The target, a phage protein from Eubacteriales, had this sequence: MIKLAEIQNAVDDKLNTNFPAYPIYVGEMPQEITRPAFFMHILPVSTRVENKYYRNRKINVEIRYFSRNETHLENLNMADLLNELFDSFLMAGNRKLMVEETRTIIEENVLCFTFDIEFSDSIDEEKAYDYQDYEYMEELLIKED

The starting design, a minibinder of 83 residues, had this one: NLREMRRQLRRLIERFMREFGIEDRALVLELLREGHPADQAEETLRKRARSGGARSLTREQRRAFRRMWVSVAGAYLDLRRAQ

In silico complex, binder last:
């Protein structure tokens, strides 16, 4: 099961790689920020039952951009960059997670860029105690083919 | 009964393989046995696809692949637990 910290690290790494000079604040907003900067917040949104063994999980990612000069143009340019950066997939640990629709809102000259990550995860670690059954099942399925 | 469950699982695997142009049944079974999540299974099966078959799936095809993998994996685990 993928950890929320791995998702946070993946987003942090993408921002650091592409904006190495920008500090990234995580979790709670500081009273004072040095511009330019990012703020990141990750929230587990929902878990949906798919079957006995799998859950579909949805995680919300929010990125706020505090531009150097507080201009609309800076926010438009950053919106384009973030949309390109978080297009389609996020690599987190050894997982390739689908990025859902991205959304952009500008409030009080702060760009708020959000998206959801949706994926299926198993609820059990069954590998260790069922490896013996593999031999019989594989042979039977292949044989009847 | 177990015989019916095996037949059902075989049909699901065959339909899954046909839908996505997968030819390596042994790899599918290995990934199910090892409990690979849908995204890892997709990457592994696409990398091992036939020569020139590294076609990019559309976003909807990737969703369909991942949904069907979870369904097949569920049927596999049902059978494993019944034995």
């Amino acid at each position: 099961m993928i950890k929320l910290a791995e998702i946070q690290n993946a987003v942090d790494d993408k921002l650091n790689t592409n904006f190495p000079a920008y500090p990234i604040y995580v979790g709670e907003m500081p009273q004072e920020i040095t511009r330019p900067a990012f703020f990141m917040h990750i929230l587990p949104v929902s878990t949906r039952v798919e079957n006995k063994y799998y859950r579909n999980r949805k995680i919300n990612v929010e990125i706020r951009y505090f531009s150097r000069n507080e201009t609309h143009l800076e926010n438009l340019n950053m919106a384009d960059l973030l949309n390109e950066l978080f297009d389609s997939f996020l690599m987190a640990g050894n997982r390739k997670l689908m990025v859902e629709e991205t959304r952009t809102i500008i409030e009080e000259n702060v760009l708020c860029f959000t998206f959801d990550i949706e994926f299926s995860d198993s609820i059990d670690e069954e590998k260790a105690y069922d490896y013996q059954d593999y031999e019989y099942m594989e042979e039977l399925l292949i044989k009847e083919d | 009964n177990l015989r019916e469950m095996r037949r059902q699982l075989r049909r699901l695997i065959e339909r899954f393989m046909r839908e996505f142009g997968i030819e390596d049944r042994a790899l599918v079974l290995e990934l199910l046995r090892e409990g690979h999540p849908a995204d890892q299974a997709e990457e592994t099966l696409r990398k091992r696809a036939r020569s020139g078959g590294a076609r990019s799936l559309t976003r909807e095809q990737r969703r369909a692949f991942r949904r069907m993998w979870v369904s097949v994996a569920g049927a596999y685990l049902d059978l494993r637990r019944a034995q």

The site spanned a group of target strands and loops and a helical stretch near the target's C-terminus. On the strands and loops, binder D39 formed a salt bridge with target R95, while the binder's fourth helix ran from target F89, M98 and E100 to target K52, Y53 and Y54. On the helical stretch, target Y134, M137, L140 and L141 offered a largely nonpolar surface to binder R6, L29, R33, Y76 and L79. All structures and binding effects were computed with a model, not measured. Each mutant was compared with the reference, meaning the best design up to that point.

There was reason to expect that the binder swaps A26→E, R33→E, Y76→A and L79→G together made binding much weaker. In the fourth helix, Y76 and L79 had both rested on target M137, whereas alanine and glycine only grazed target Y136. The binder shifted, and in its second helix E26 met target L141 and E33 met target Y131, Y134 and M137. Removing large nonpolar side chains and putting flexible glycine in a helix plausibly cost more than these contacts repaid, though no swap was isolated. The starting design remained the reference.

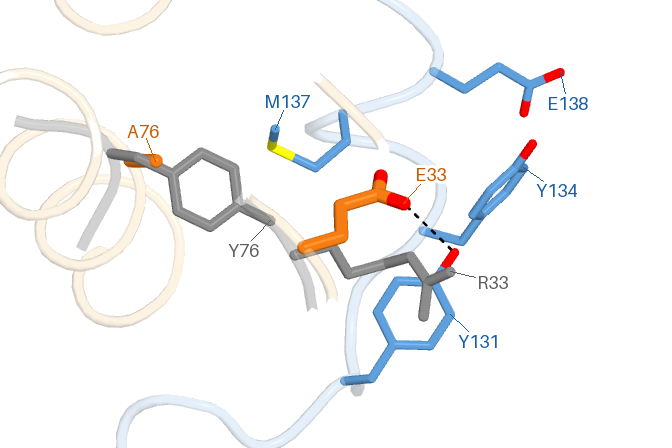
Binder swaps R33→E and Y76→A, with old side chains in gray, new ones in orange, and target Y131, Y134, M137 and E138 in blue. Each close-up shows one of several predicted models, with close polar atoms joined by dashes; the discussion ignores those that don't recur across predictions.

The binder was modified through A38→P, and its predicted affinity rose. This alanine, at the start of the third helix, had made no lasting contact, but proline lay against target S120. Proline is well tolerated in the first turn of a helix, so its ring may have added packing while steadying the backbone. This mutant became the reference.

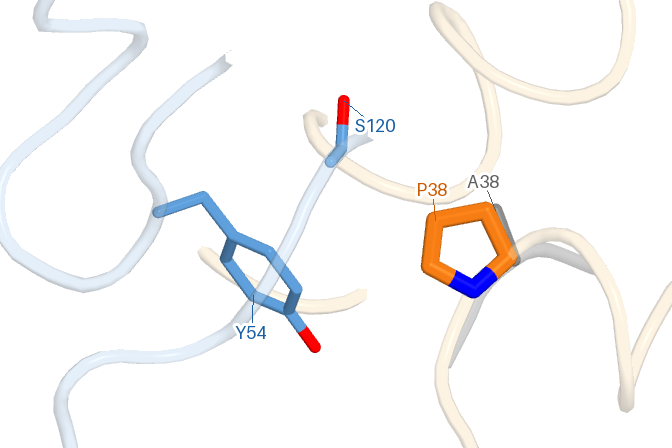
A38→P beside target Y54 and S120.

A change was made in the fourth helix, L77→K, and the predicted outcome was essentially unchanged binding. Lysine kept leucine's contact with target Y53, reached target Y54 and formed a salt bridge with target D124. Its long carbon chain could apparently stand in for leucine, while an exposed salt bridge often gains little over contact with water. The swap was not kept.

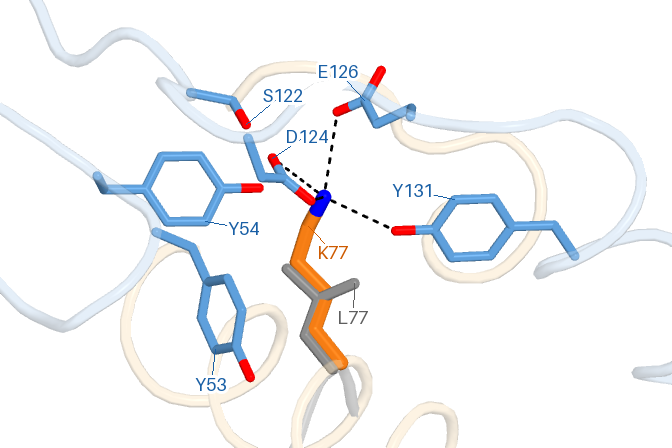
L77→K among target Y53, Y54, D124 and their neighbors.

Binding was evaluated for R62→Y, which was predicted to help. In the fourth helix, arginine had leaned on target F89 with its positive charge close to that of target K96. Tyrosine removed the like-charge pairing and settled against target M98, a good partner for an aromatic ring. Meanwhile binder R66 left target K96 and M98 for target E118, forming a salt bridge and a hydrogen bond to its backbone. The benefit could have come from relieved repulsion, from this rearrangement, or from both. The swap joined A38→P in the reference.

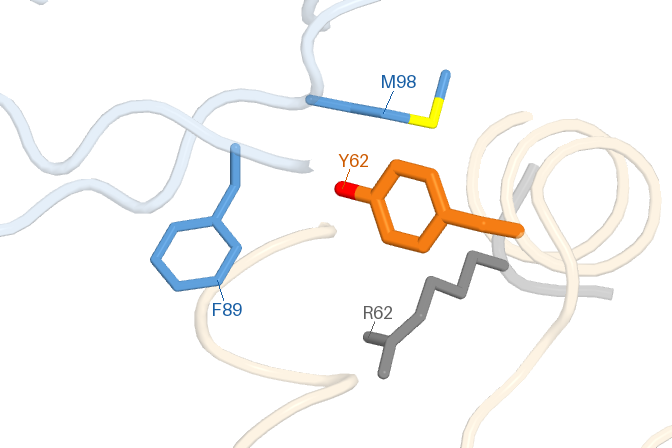
R62→Y beside target F89 and M98.

When R6→N, L9→I, P37→F and R59→M were modeled, the complex was destabilized. Binder position 6 lost a salt bridge with target D145, and position 59 stayed on target M98 but lost its hydrogen bonds to the backbone of target D87 and V99. I9 touched target L141 as leucine had, and the loop residue F37 spread beyond target R95 to Y54, D121 and S122. The lost polar contacts may have outweighed the wider packing. None of these swaps was retained.

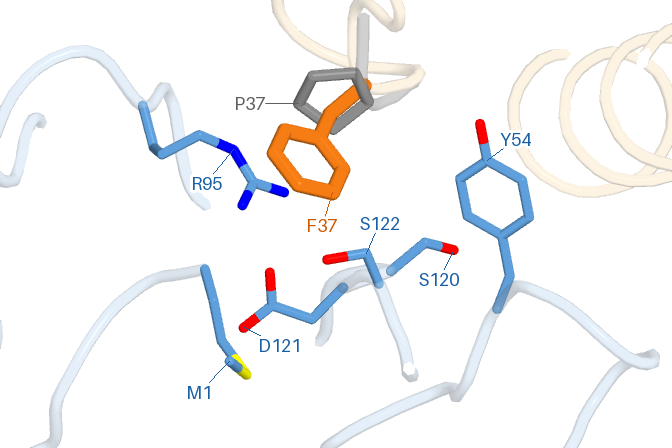
P37→F with nearby target residues, including Y54, R95, D121 and S122.

The takeaway for R33→V, R59→L, Y62→K and G74→M was that predicted binding deteriorated sharply. The mutant could not be placed reliably on the target, so only the old contacts offered clues. R33 had touched target Y134, R59 had bonded to the target backbone, and lysine restored a positive charge at position 62. Methionine also needed room where glycine had just brushed target N51 and Y53. Any of these could have contributed, and the reference stood.

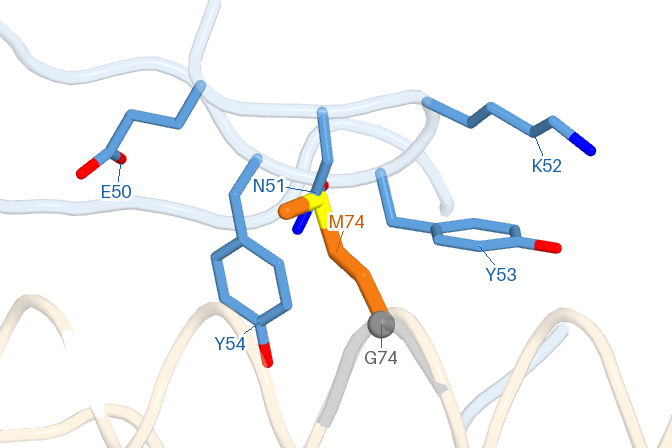
G74→M, with the mutant laid onto the reference pose, beside target E50, N51, K52, Y53 and Y54.

There was reason to expect that N1→S made binding neither stronger nor weaker. Neither residue at the binder's N-terminus held on to the target, and the loss of a distant contact between binder Q83 and target Y136 seemed to matter little. The reference was unchanged.

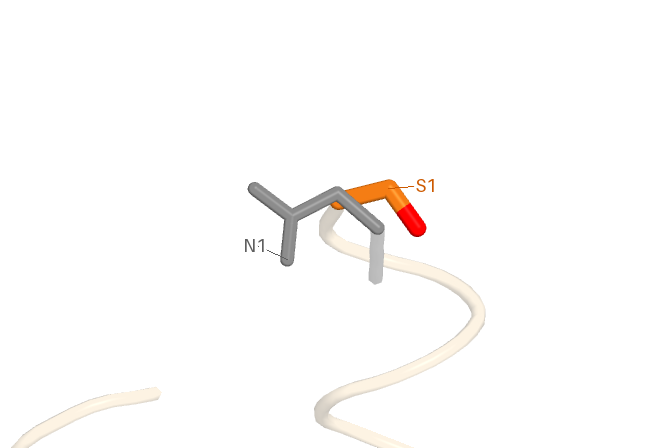
N1→S, with no target residue near enough to draw.

Through E4→R the binder's first helix was modified, and predicted affinity held steady. The swap reversed a charge, but neither side chain had a regular partner on the target, which probably explained the indifference. E4 stayed.

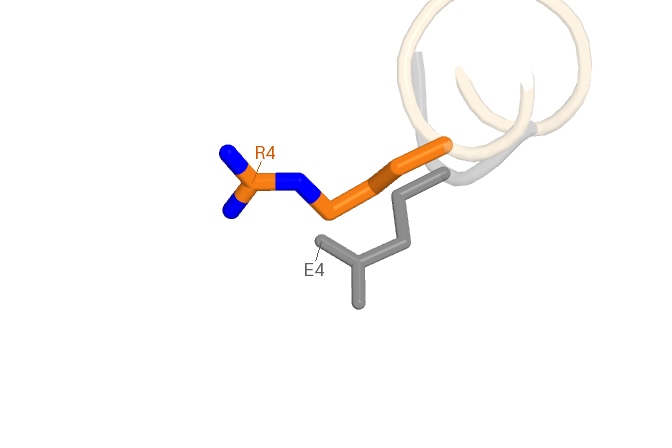
E4→R, with no target residue in drawing range.

The changes R3→E, E34→K, A54→L and V72→A were made together, and the computed outcome was about the same binding. Binder R3 gave up a salt bridge with target D145, and E34 a glancing contact with target A128. Binder positions 54 and 72 engaged nothing before or after. A bridge to the target's terminal residue thus appeared dispensable. The mutant was set aside.

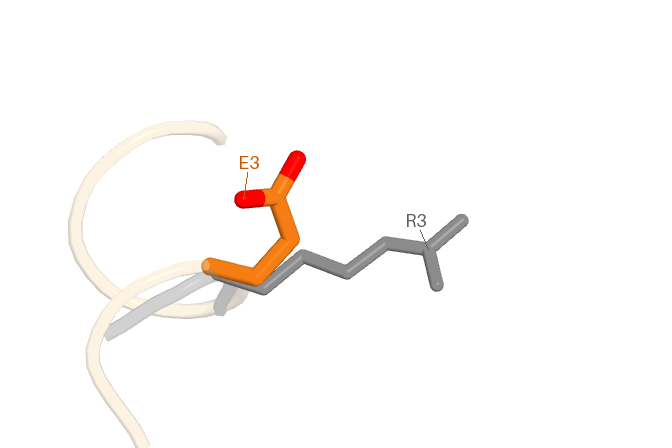
R3→E, with the old binder laid onto the new pose and no target residue close enough to show.

Binding was evaluated for D39→W, Y62→F, R66→V and R80→Q, which were predicted to hurt it severely. Binder D39, R66 and R80 lost their salt bridges with target R95, E118 and D133, respectively. The binder adopted a different pose, with W39 on target Y53, A128 and Y131, F62 on target Y129 and Q132, and V66 on target E125 and A128. The charged pairs had probably helped fix its orientation, although their separate shares could not be read from this mutant. The reference stood.

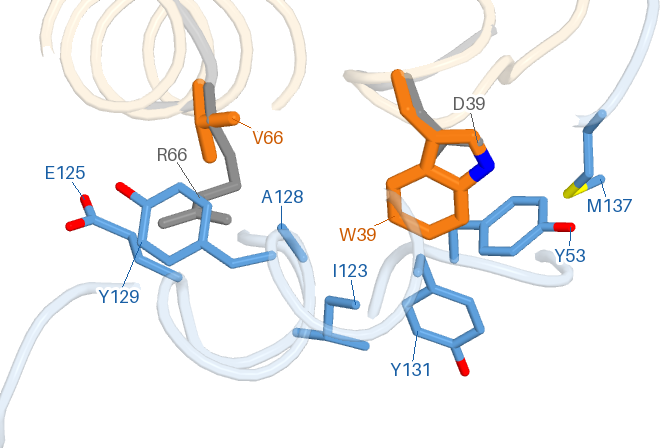
R66→V and D39→W, with the old binder laid onto the new pose, near target Y53, E125, A128 and Y131.

When R50→G was modeled, the complex was largely unaffected. This binder loop position had no persistent contact with the target in either form, so even removing the whole side chain took nothing evident from the interface. Arginine was retained.

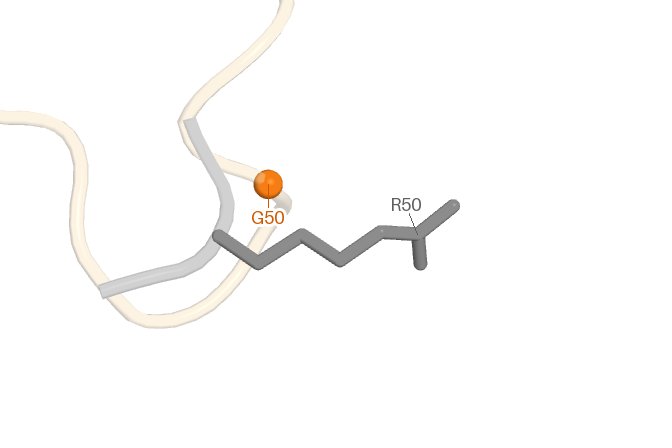
R50→G, with the old binder laid onto the new pose and no target residue within drawing range.

For R10→V, the takeaway was that predicted binding held steady. In the first helix, arginine had only skimmed target L141, K143 and D145, and valine had no stable partner. The pose shifted, taking binder L9 off target L141 and binder L79 off target M137, while binder R7 gained a salt bridge with target E144. These changes may have offset one another. The swap was not kept.

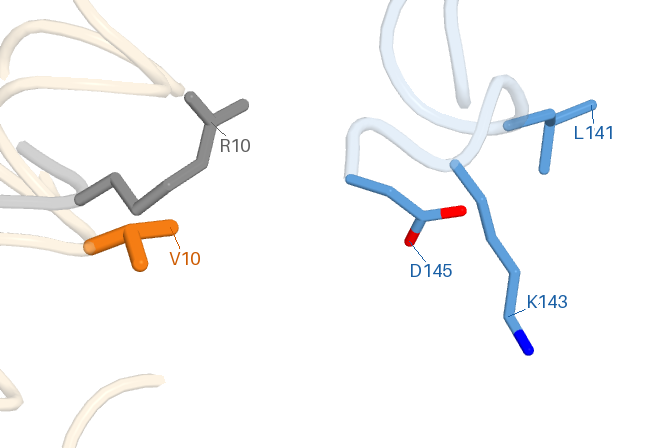
R10→V near target L141, K143 and D145.

There was reason to expect that L29→Y, D39→E, L77→F and L79→F made binding weaker. The aromatic rings preserved or widened contacts: Y29 added target E138 and I142, F77 stayed on target Y53, and F79 added target L141. Glutamate at 39 kept the salt bridge with target R95 but lost the hydrogen bond to the backbone of target K96, and binder P38 came away from target S120. Glutamate's extra carbon may have spoiled a close fit, though the bulkier rings could also have been responsible. The reference remained as it was.

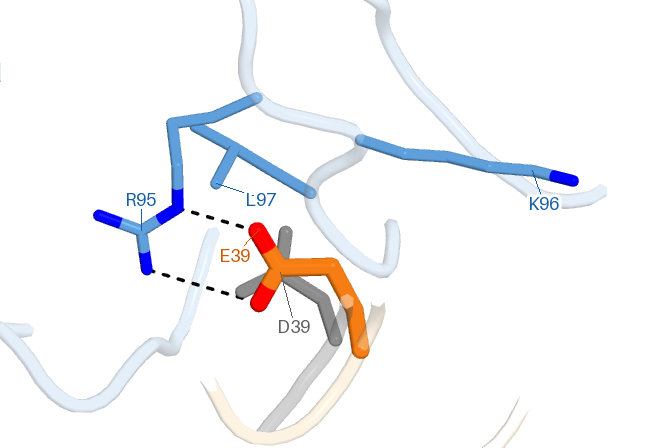
D39→E beside target R95, K96 and L97.

The binder was modified through R80→Y, and its computed affinity stayed about level. Near the end of the fourth helix, a salt bridge with target D133 gave way to a hydrogen bond with the same residue and ring contacts that included target Y129 and M137. This looked like an even exchange of charge pairing for packing, and R80 stayed.

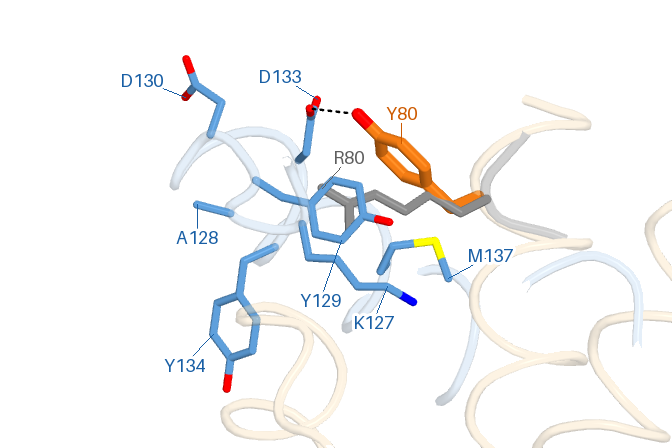
R80→Y among target Y129, D133, M137 and their neighbors.

The changes N1→S, S71→D, A73→H and R81→H were made, and the predicted outcome for binding was an improvement. In the fourth helix, H73 kept alanine's contact with target Y54 and added a hydrogen bond to it. H81 lay on target Y53, as arginine had, and gained a hydrogen bond to target E126. Binder P38 also reached target Y54. Since S1 and D71 had no steady partners, and N1→S alone had been neutral, the histidines were the likelier contributors, their rings able both to pack and to bond. Neither was tested alone. All four swaps entered the reference.

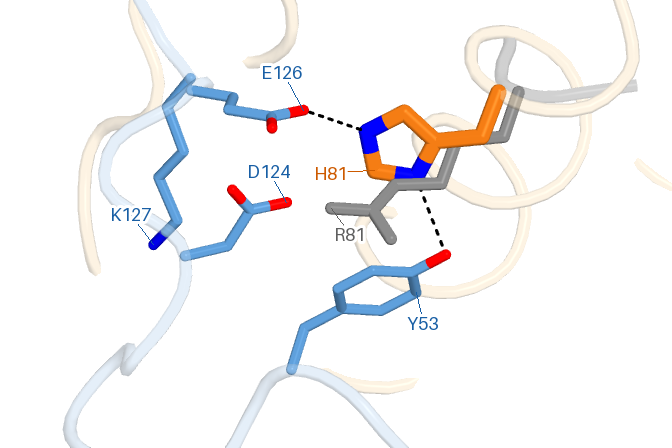
R81→H beside target Y53, D124, E126 and K127.

Binding was evaluated for R33→E alone, which was predicted neither to help nor to hurt. Glutamate preserved the second helix's contact with target Y134 and added a hydrogen bond to the backbone of target D133. The position seemed to accept either charge, suggesting that the first mutant had suffered mainly from its other swaps, although the surrounding sequence now differed. R33 was kept.

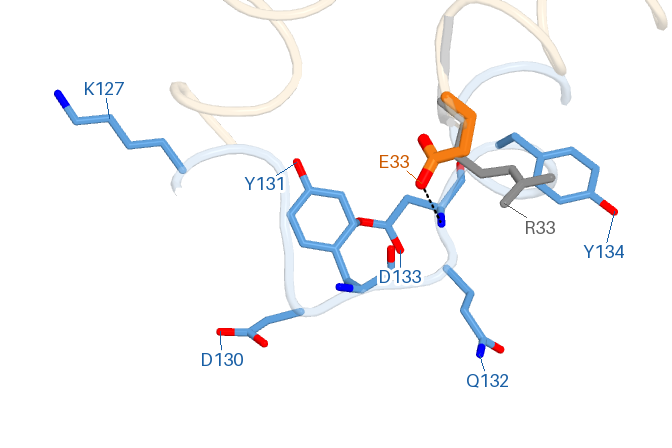
R33→E near target Y131, Q132, D133 and Y134.

When R66→Y was modeled, the complex was destabilized. From the fourth helix, arginine had stretched along target E118, F119 and S120, pairing with both the charge and the backbone of E118. Tyrosine lost all of this and rested on target M98 instead. A new hydrogen bond from binder Q40 to target N94 evidently did not compensate. A need for a long, positive side chain here would fit both this result and the earlier mutant containing R66→V. The swap was dropped.

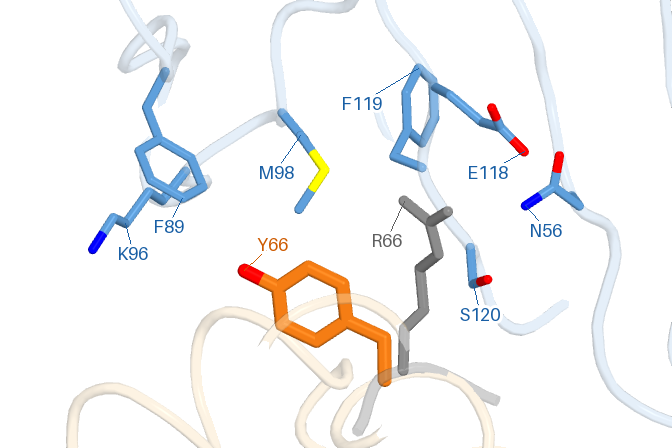
R66→Y with nearby target residues, including M98, E118, F119 and S120.

The best design overall carried N1→S, A38→P, R62→Y, S71→D, A73→H and R81→H, and was predicted to bind far better than the start, with a confidently modeled interface. Its sequence was: SLREMRRQLRRLIERFMREFGIEDRALVLELLREGHPPDQAEETLRKRARSGGARSLTREQYRAFRRMWVDVHGAYLDLRHAQ

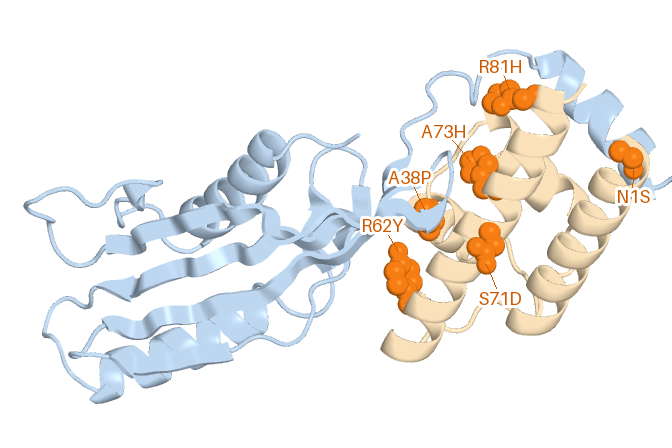
The whole final complex, with the target in pale blue, the binder in pale orange and side chains that differ from the start as orange spheres.

Along the target's strands, the predictions favored a binder with proline at 38 against target S120, an uncharged aromatic residue such as tyrosine at 62 against target F89 and M98, and arginine at 66 paired with target E118. Each preference rested on a single swap. Combined swaps gave less direct support to aspartate at 39 for target R95 and K96, arginine at 59 for the target backbone, histidines at 73 and 81 around target Y53, Y54 and E126, and large nonpolar side chains at 76 and 79 over target M137.

The predictions argued against a positive charge at 62 near target K96, against replacing R66, and, more tentatively, against shrinking the side chains over target M137. Swaps away from the interface or at its fringe did little. Overall they favored added packing that left the central salt bridges in place and kept polar side chains bonded to the target's backbone.